# Side-chain changes in a nanobody against an EVE domain protein

The target is an EVE domain-containing protein from Chloroflexota, and the sequence used here may be a single domain of it. The site consists mostly of strands and loops, with a small contribution from a helix.

Target sequence: MGINYWMFVESKQNSEITRKLDYSMFGVGTRYKRRAQRMKKNDRVIFYNRTIKSWTATATITEECFEDLSPVWEPKDNIDDFKYRVSLKPNHILKEDNYLNASKIGFRLEYVKKWIPEDWHLAFWDTLHLLPQKDFKLLEDVIKKYPSVKITS

Starting binder, a 123-residue nanobody (VHH): EVQLVESGGGVVQPGGSLRLSCAASGFISEIGNAYWYRQAAGIERELIASINSNGVAGTVDSVKGRFTISRDNSENTMYLQMNSLRAEDTGLYYCTANISRRGSSRSDSTQYWGQGTLVTVSS

Here is the predicted structure of the unmutated complex.
Amino acid sequence: MGINYWMFVESKQNSEITRKLDYSMFGVGTRYKRRAQRMKKNDRVIFYNRTIKSWTATATITEECFEDLSPVWEPKDNIDDFKYRVSLKPNHILKEDNYLNASKIGFRLEYVKKWIPEDWHLAFWDTLHLLPQKDFKLLEDVIKKYPSVKITS
Amino acid sequence: EVQLVESGGGVVQPGGSLRLSCAASGFISEIGNAYWYRQAAGIERELIASINSNGVAGTVDSVKGRFTISRDNSENTMYLQMNSLRAEDTGLYYCTANISRRGSSRSDSTQYWGQGTLVTVSS
């Protein structure tokens, strides 16, 4: 009955595309189908840019997983088709200068607890993660200290 | 059978405006994400704009501030308002949408494409 908290992980290139679309959607390939189908309306989301190791935005899922093959993101090695997507309403979008670098707060997360400090960014290797509520709330509280980018509709 | 049909393309002077429509017909339960793509000669089809089922819309940088995507769910129609048109906006404009048929679940939806409508911006 509770709300789940998800982390969506993107390359720099795809994070830029998602940002230009106002964080309105996210997609994963067939490898993550079963995990994606567990996402429900009103679940919460935080975006992580793997390349710069930083959190960039928070959002709320507004529509459960559906199939969509419209080309939006850049595939790696032609195996990422981003077929399984959710619709989002962005809650907070950081300015690029204010992205929350994992080096500043990652050590406080329950999610990386078993990693040595030098390696905890490796815990974010996969595309789609289920986070403890405490971790999401911690990250979102820090993010909210900065103004959100104006969301254009 | 579900179909998407674009209309509203034509020839227009630089600085002019056009409004493209994309009408979906058939036994439709729900339209999910909708998109506009364009294809100029010799170039791969490029994403121009998107709008999700809740009306959250985005446009790519090259058209931001000039193009607006919208939708009217009661008419099963999506629109692209194109203002301040430039020569580089010339191309074939395609709409696409993720559509579930009446009686199907949202997860069983299918992607549909229109045939395209031509926009020519020339002096």
């Amino acid at each position: 009955m509770g709300i789940n908290y998800w982390m969506f992980v993107e390359s720099k290139q795809n994070s830029e595309i998602t940002r230009k679309l106002d964080y309105s959607m996210f997609g994963v390939g067939t490898r993550y189908k079963r995990r994606a189908q567990r996402m429900k309306k009103n679940d919460r989301v935080i975006f992580y840019n793997r390349t710069i190791k930083s959190w960039t935005a928070t959002a709320t899922i507004t529509e459960e997983c559906f199939e969509d093959l419209s080309p939006v993101w850049e595939p790696k090695d032609n195996i990422d088709d981003f077929k399984y997507r959710v619709s989002l309403k962005p809650n907070h979008i950081l300015k690029e200068d204010n992205y929350l670098n994992a080096s500043k707060i990652g050590f406080r997360l329950e999610y990386v607890k078993k990693w040595i400090p030098e390696d905890w960014h490796l815990a974010f290797w996969d595309t789609l993660h289920l986070l403890p509520q405490k971790d999401f709330k911690l990250l979102e509280d820090v993010i909210k200290k900065y103004p959100s980018v104006k969301i254009t509709s | 059978e579900v179909q998407l049909v674009e209309s509203g393309g034509g020839v227009v002077q630089p600085g002019g405006s056009l409004r493209l429509s994309c009408a979906a017909s058939g036994f439709i339960s729900e339209i999910g994400n909708a998109y506009w793509y364009r294809q100029a000669a010799g170039i791969e089809r490029e994403l121009i704009a998107s709008i999700n089922s809740n009306g959250v819309a985005g446009t790519v940088d090259s058209v931001k501030g000039r193009f607006t995507i919208s939708r009217d769910n009661s008419e099963n129609t999506m629109y692209l308002q194109m203002n301040s048109l430039r020569a580089e906006d010339t191309g074939l404009y395609y709409c696409t949408a993720n559509i579930s048929r009446r009686g199907s679940s949202r997860s069983d939806s299918t992607q549909y494409w229109g045939q395209g409508t031509l926009v020519t911006v020339s002096s």

All structures and binding effects described here come from computation, and none has been measured. Residues are numbered sequentially along each chain, without an antibody numbering scheme. Each step changes the template, meaning the best binder so far, and is judged against it.

## CDR1 and CDR3 around target Phe66

Step 1. What does N33D do? In CDR1, binder Asn33 rests against target Phe66 and hydrogen-bonds to target Ser87.

Result: The change is predicted to be strongly deleterious and is set aside. No reliable bound arrangement emerges. Aspartate is similar in size to asparagine, so the likely cause is the loss of a hydrogen-bond donor or the added negative charge near an acidic stretch of the target.

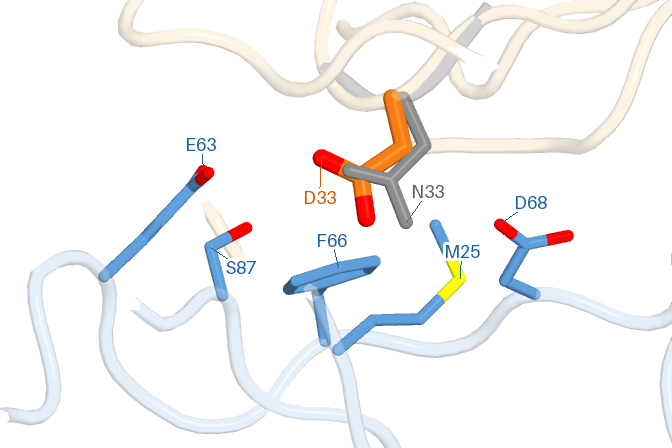
N33D is laid onto the template's pose near target Glu63, Phe66, Asp68 and Ser87, with the old side chain gray, the new one orange and target residues blue. Here and below, any dashes link polar atoms that lie close in one sampled model; the description keeps to bonds found in a majority of the models.

Step 2. How does S109R fare? Binder Ser109, in CDR3, only grazes target Phe66 and Glu67.

Result: Computed binding goes up, and Arg109 joins the template. It forms a salt bridge with target Glu63, while binder Arg106 loses its contact with target Phe66. The long, positive side chain probably helps by reaching a carboxylate that serine cannot.

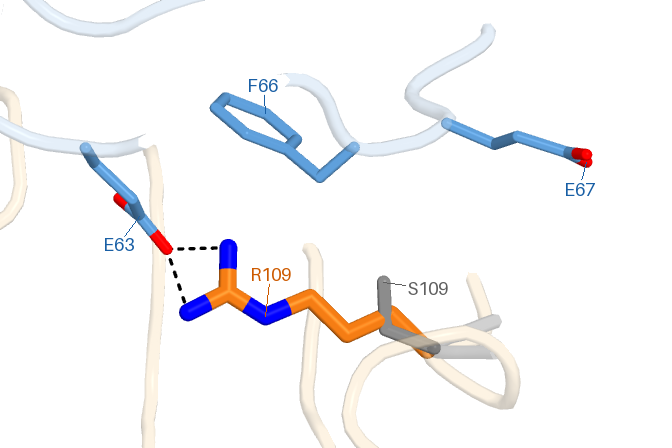
S109R is shown with target Glu63, Phe66 and Glu67.

Step 3. What follows from R109W, which replaces the binder arginine paired with target Glu63?

Result: Computed binding drops sharply, so Arg109 stays. The variant cannot be placed on the target with confidence. Tryptophan cannot form the salt bridge, and its rigid rings may fit poorly where a flexible chain is accepted.

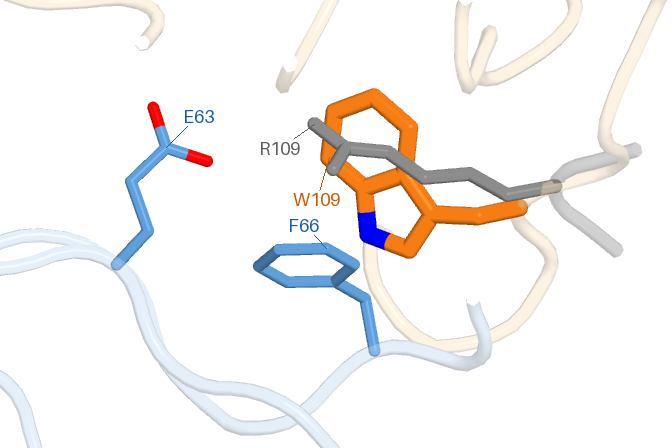
R109W is shown with target Glu63 and Phe66.

## CDR2 and the surface around target Ser24 and Thr62

Step 4. What is the effect of N54A? Binder Asn54 lies against target Thr62 and shares a hydrogen bond with it.

Result: The change is predicted to be beneficial and is carried forward. Ala54 still touches target Thr62 without the hydrogen bond, and binder Val56 gains contact with target Lys89. A polar group must shed water to bond at an interface, so that bond may have been worth little, and a smaller residue may let the loop settle closer.

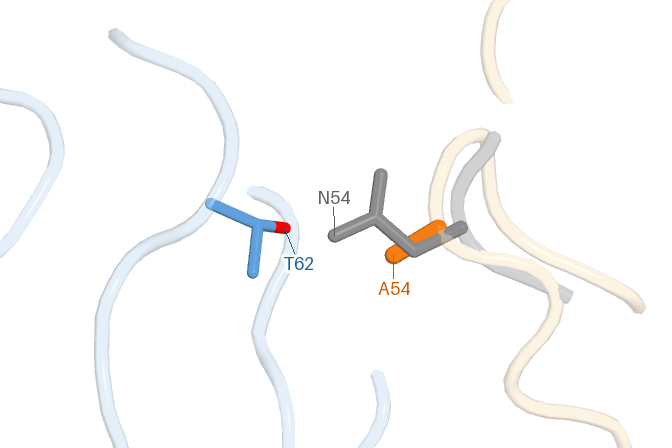
N54A is shown beside target Thr62.

Step 5. How does the binder respond to S50R? Its Ser50 makes only marginal contact with target Leu21, Ser24 and Met25.

Result: The predicted effect is strongly deleterious, and Ser50 is retained. There is no dependable model of the complex. One plausible explanation is that the space around this serine is too small for arginine, since light contact need not mean spare room.

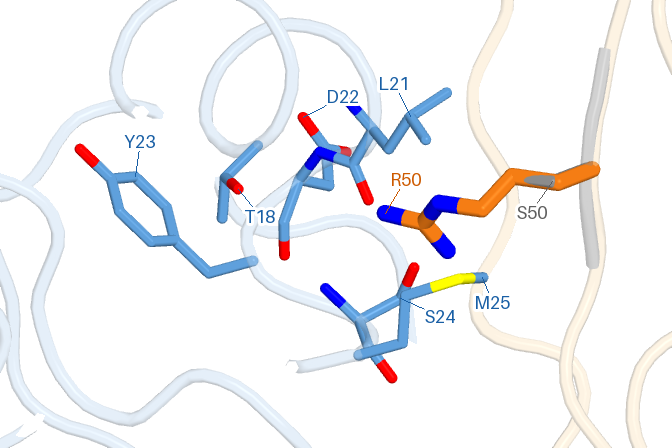
S50R is laid onto the template's pose near target Leu21, Asp22, Ser24 and Met25.

Step 6. What happens with A54H, at the binder alanine that sits against target Thr62?

Result: Computed binding goes down, and the template keeps Ala54. Histidine touches target Thr62 and hydrogen-bonds to it, but binder Val56 loses contact with target Lys89. Asparagine shows the same pattern, which suggests that small size matters more here than the hydrogen bond.

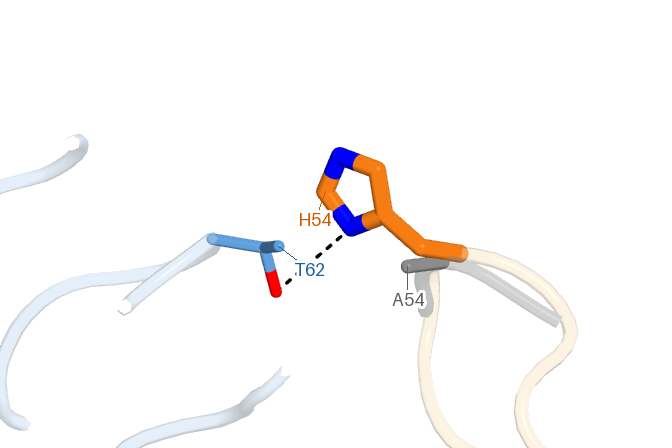
A54H is shown beside target Thr62.

Step 7. What does V56L do? Binder Val56 nestles against target Ser24, Lys89 and Pro90.

Result: Computed binding falls steeply, so Val56 remains. The variant has no trustworthy placement on the target. Leucine is also hydrophobic, but it is longer and branches farther from the backbone, which may spoil a close fit.

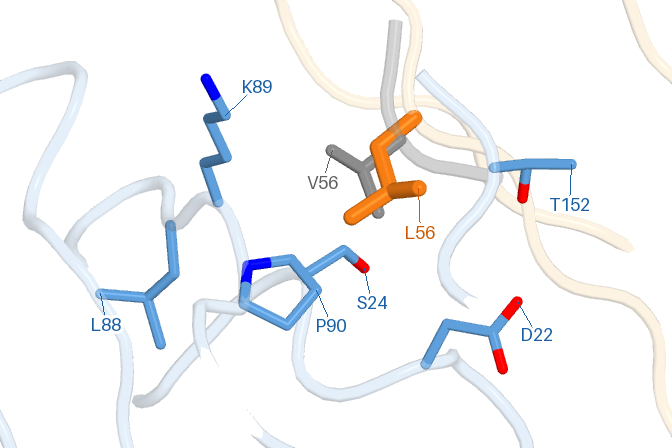
V56L is shown among target residues including Asp22, Ser24, Lys89 and Pro90.

Step 8. How do S50F and V56L behave together? Binder Ser50 brushes target Leu21, Ser24 and Met25, while binder Val56 contacts target Ser24, Lys89 and Pro90.

Result: The pair is predicted to be strongly deleterious, and neither change is kept. The bound arrangement is again uncertain. V56L alone already causes a large predicted loss, so the most that can be said of Phe50 is that it offers no rescue.

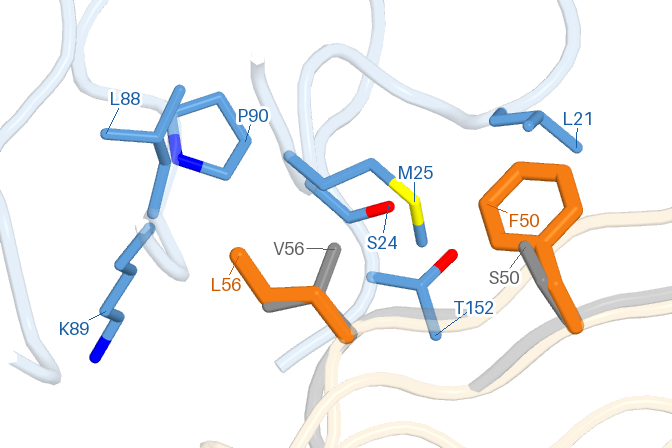
S50F and V56L are laid onto the template's pose near target Leu21, Ser24, Met25, Lys89 and Pro90.

Step 9. What comes of A57V? Binder Ala57 scarcely reaches target Leu21 and Asp22.

Result: Computed binding declines, and Ala57 stays. Valine makes the same faint contacts, while binder Lys64 loses its hydrogen bond to the backbone of target Lys20. The local contacts do not explain the decline, though the lost bond may reflect a shift elsewhere.

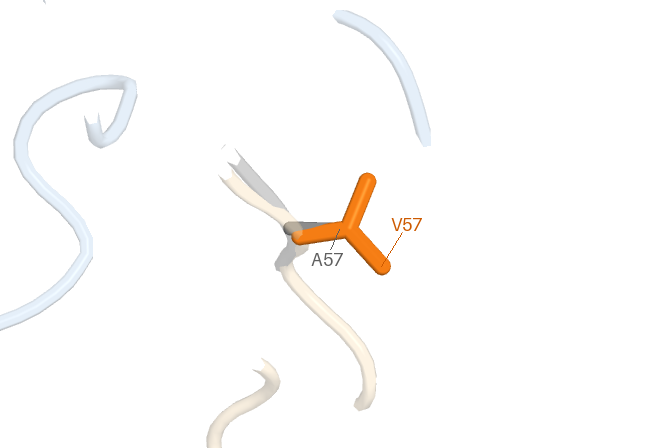
A57V is shown with no target residue close enough to be drawn.

Step 10. How does N52T fare? Binder Asn52 hydrogen-bonds to the backbone at target Ser24 and Leu88 and leans on target Ser87.

Result: This change is predicted to be strongly deleterious, leaving the template as it is. No convincing complex is obtained. The asparagine amide links two separate segments of the target, and threonine probably lacks the reach and geometry to do so.

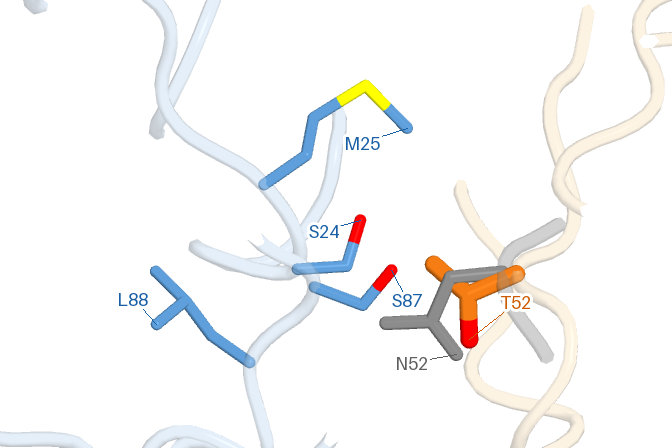
N52T is shown with target Ser24, Met25, Ser87 and Leu88.

Step 11. What about N52P combined with G55D? Binder Asn52 bridges the backbones of target Ser24 and Leu88, whereas binder Gly55 only skims target Ser153.

Result: Computed binding goes far down, and both changes are dropped. The model gives no reliable contacts to inspect. Proline cannot make the amide's hydrogen bonds, and replacing glycine may restrict the loop, but the two effects cannot be separated here.

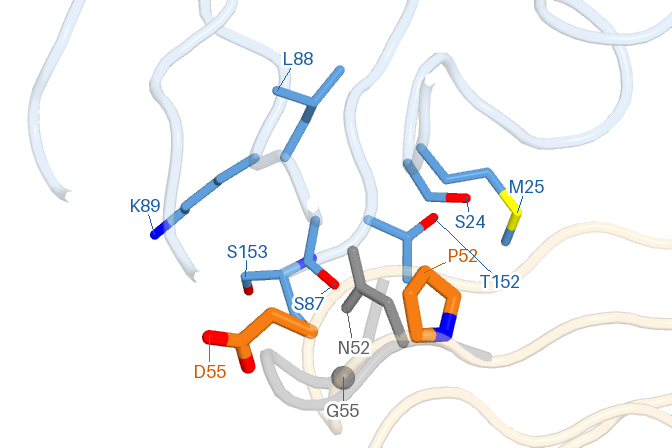
N52P and G55D are laid onto the template's pose near target Ser24, Ser87, Leu88 and Ser153.

## CDR1 at target Glu63 and Phe66, with the edge of CDR2

Step 12. What do E30F and G55M do together? Binder Glu30 holds its negative charge close to that of target Glu63, and binder Gly55 has minimal contact with target Ser153.

Result: The pair is predicted to be beneficial, and both changes enter the template. Phe30 lies against target Glu63, while Met55 still hardly engages target Ser153. Binder Val56 gains contact with target Asp22, as does binder Arg109 with target Phe66. Replacing charge repulsion with packing is a plausible reason, although this step alone cannot divide the credit.

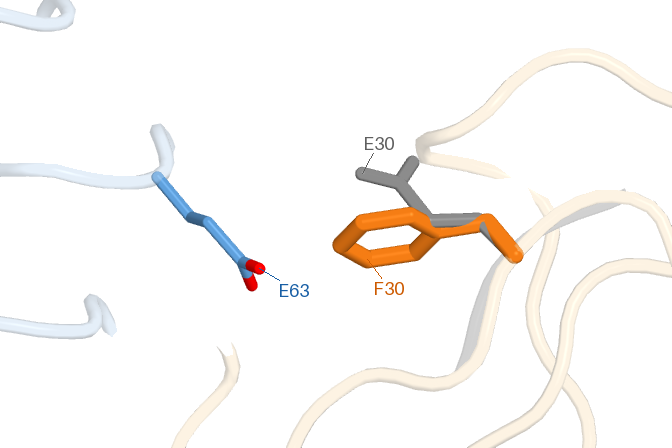
E30F is shown beside target Glu63.

Step 13. What is the effect of N33F with A57L? Binder Asn33 touches target Phe66 and hydrogen-bonds to target Ser87, and binder Ala57 just grazes target Asp22.

Result: Computed binding drops by a wide margin, and the template is unchanged. Phe33 contacts target Ser24, Met25, Phe66 and Ser87, and Leu57 reaches target Thr152 and Ser153. Binder Asn52 gains a hydrogen bond to target Ser87, and binder Asn98 trades its bond to the backbone of target Glu67 for one to target Asp68. Binder Tyr35 loses contact with target Val72, as does binder Val56 with target Asp22. The added bulk may displace the surrounding interface despite the new contacts, but neither change can be blamed individually.

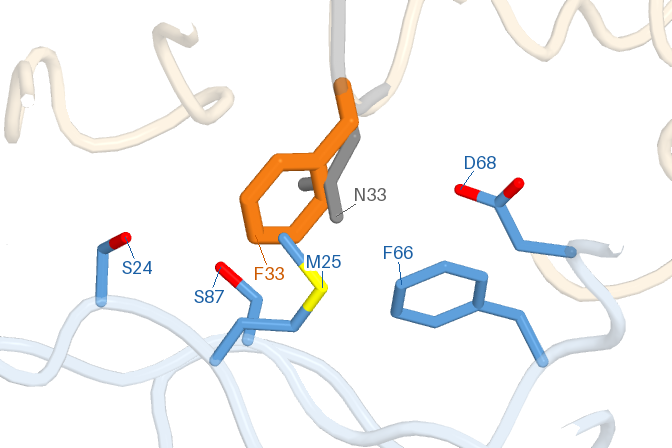
N33F is shown with target Ser24, Met25, Phe66, Asp68 and Ser87.

Step 14. What does F30E do with binder Met55 left in place? The ring of binder Phe30 rests on target Glu63.

Result: The reversal is predicted to be deleterious, so Phe30 stays. Glu30 again sits near the like charge of target Glu63. Binder Asn98 no longer packs against target Asp68, nor binder Arg109 against target Phe66. This comparison isolates a predicted advantage of phenylalanine over glutamate, while the value of Met55 remains unknown.

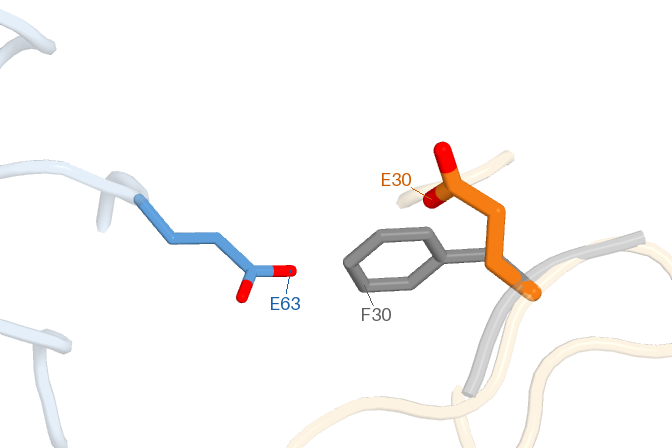
F30E is shown beside target Glu63.

Step 15. How does F30R fare, replacing the binder ring that touches target Glu63 with a positive side chain?

Result: Computed binding goes down, and the template keeps Phe30. Arg30 does form a salt bridge with target Glu63. Because binder Arg109 already pairs with that glutamate, another positive charge may add too little to repay the lost ring contact and the cost of shedding water.

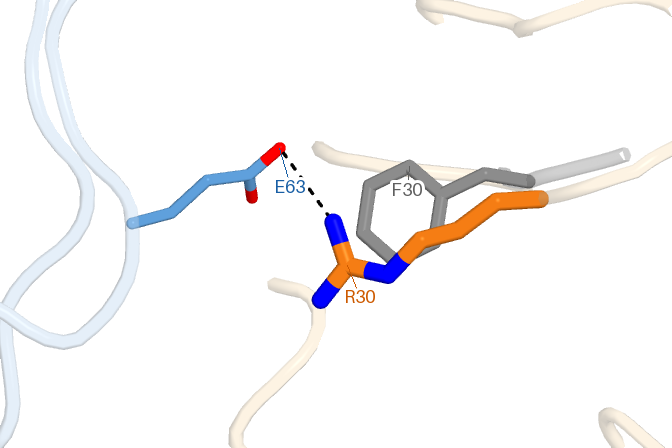
F30R is shown beside target Glu63.

## The whole interface

The highest-ranked variant is the template from step 12, which carries E30F, N54A, G55M and S109R. Its computed binding is far better than that of the starting design, and its interface is modelled with confidence.

Final sequence: EVQLVESGGGVVQPGGSLRLSCAASGFISFIGNAYWYRQAAGIERELIASINSAMVAGTVDSVKGRFTISRDNSENTMYLQMNSLRAEDTGLYYCTANISRRGSSRSDRTQYWGQGTLVTVSS

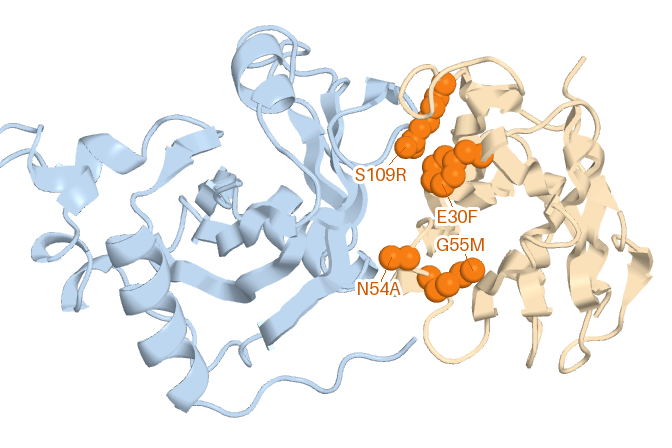
The whole final complex is shown with the target pale blue, the binder pale orange and the side chains that differ from the start as orange spheres.

Several untested binder positions support the modelled interface. Binder Tyr35 contacts target Met25, Asp68, Ser70 and Val72 and hydrogen-bonds to target Asp68 and Arg85. In the binder's framework, Tyr37 meets target Pro71, Leu47 covers target Leu21 and Val72, and Asp61 forms a salt bridge with target Lys20. Binder Ser53, Lys64, Asn98 and Gln111 add hydrogen bonds.

Around target Glu63, the predictions favor an arginine at binder position 109 for charge pairing and an uncharged aromatic ring at position 30 for packing. They favor keeping asparagine at binder positions 33 and 52, where the amides bond to target Ser87 and the target backbone, respectively. Elsewhere in the binder's CDR2 they prefer the compact Ser50, Ala54, Val56 and Ala57, with methionine accepted at the peripheral position 55.

The predictions argue against enlarging those compact residues, placing an acid at binder position 30 or 33, or exchanging binder Arg109 for tryptophan. They also give no reason to trade binder Phe30 or Ala54 for an extra salt bridge or hydrogen bond, since a simple nonpolar contact ranks higher at both positions.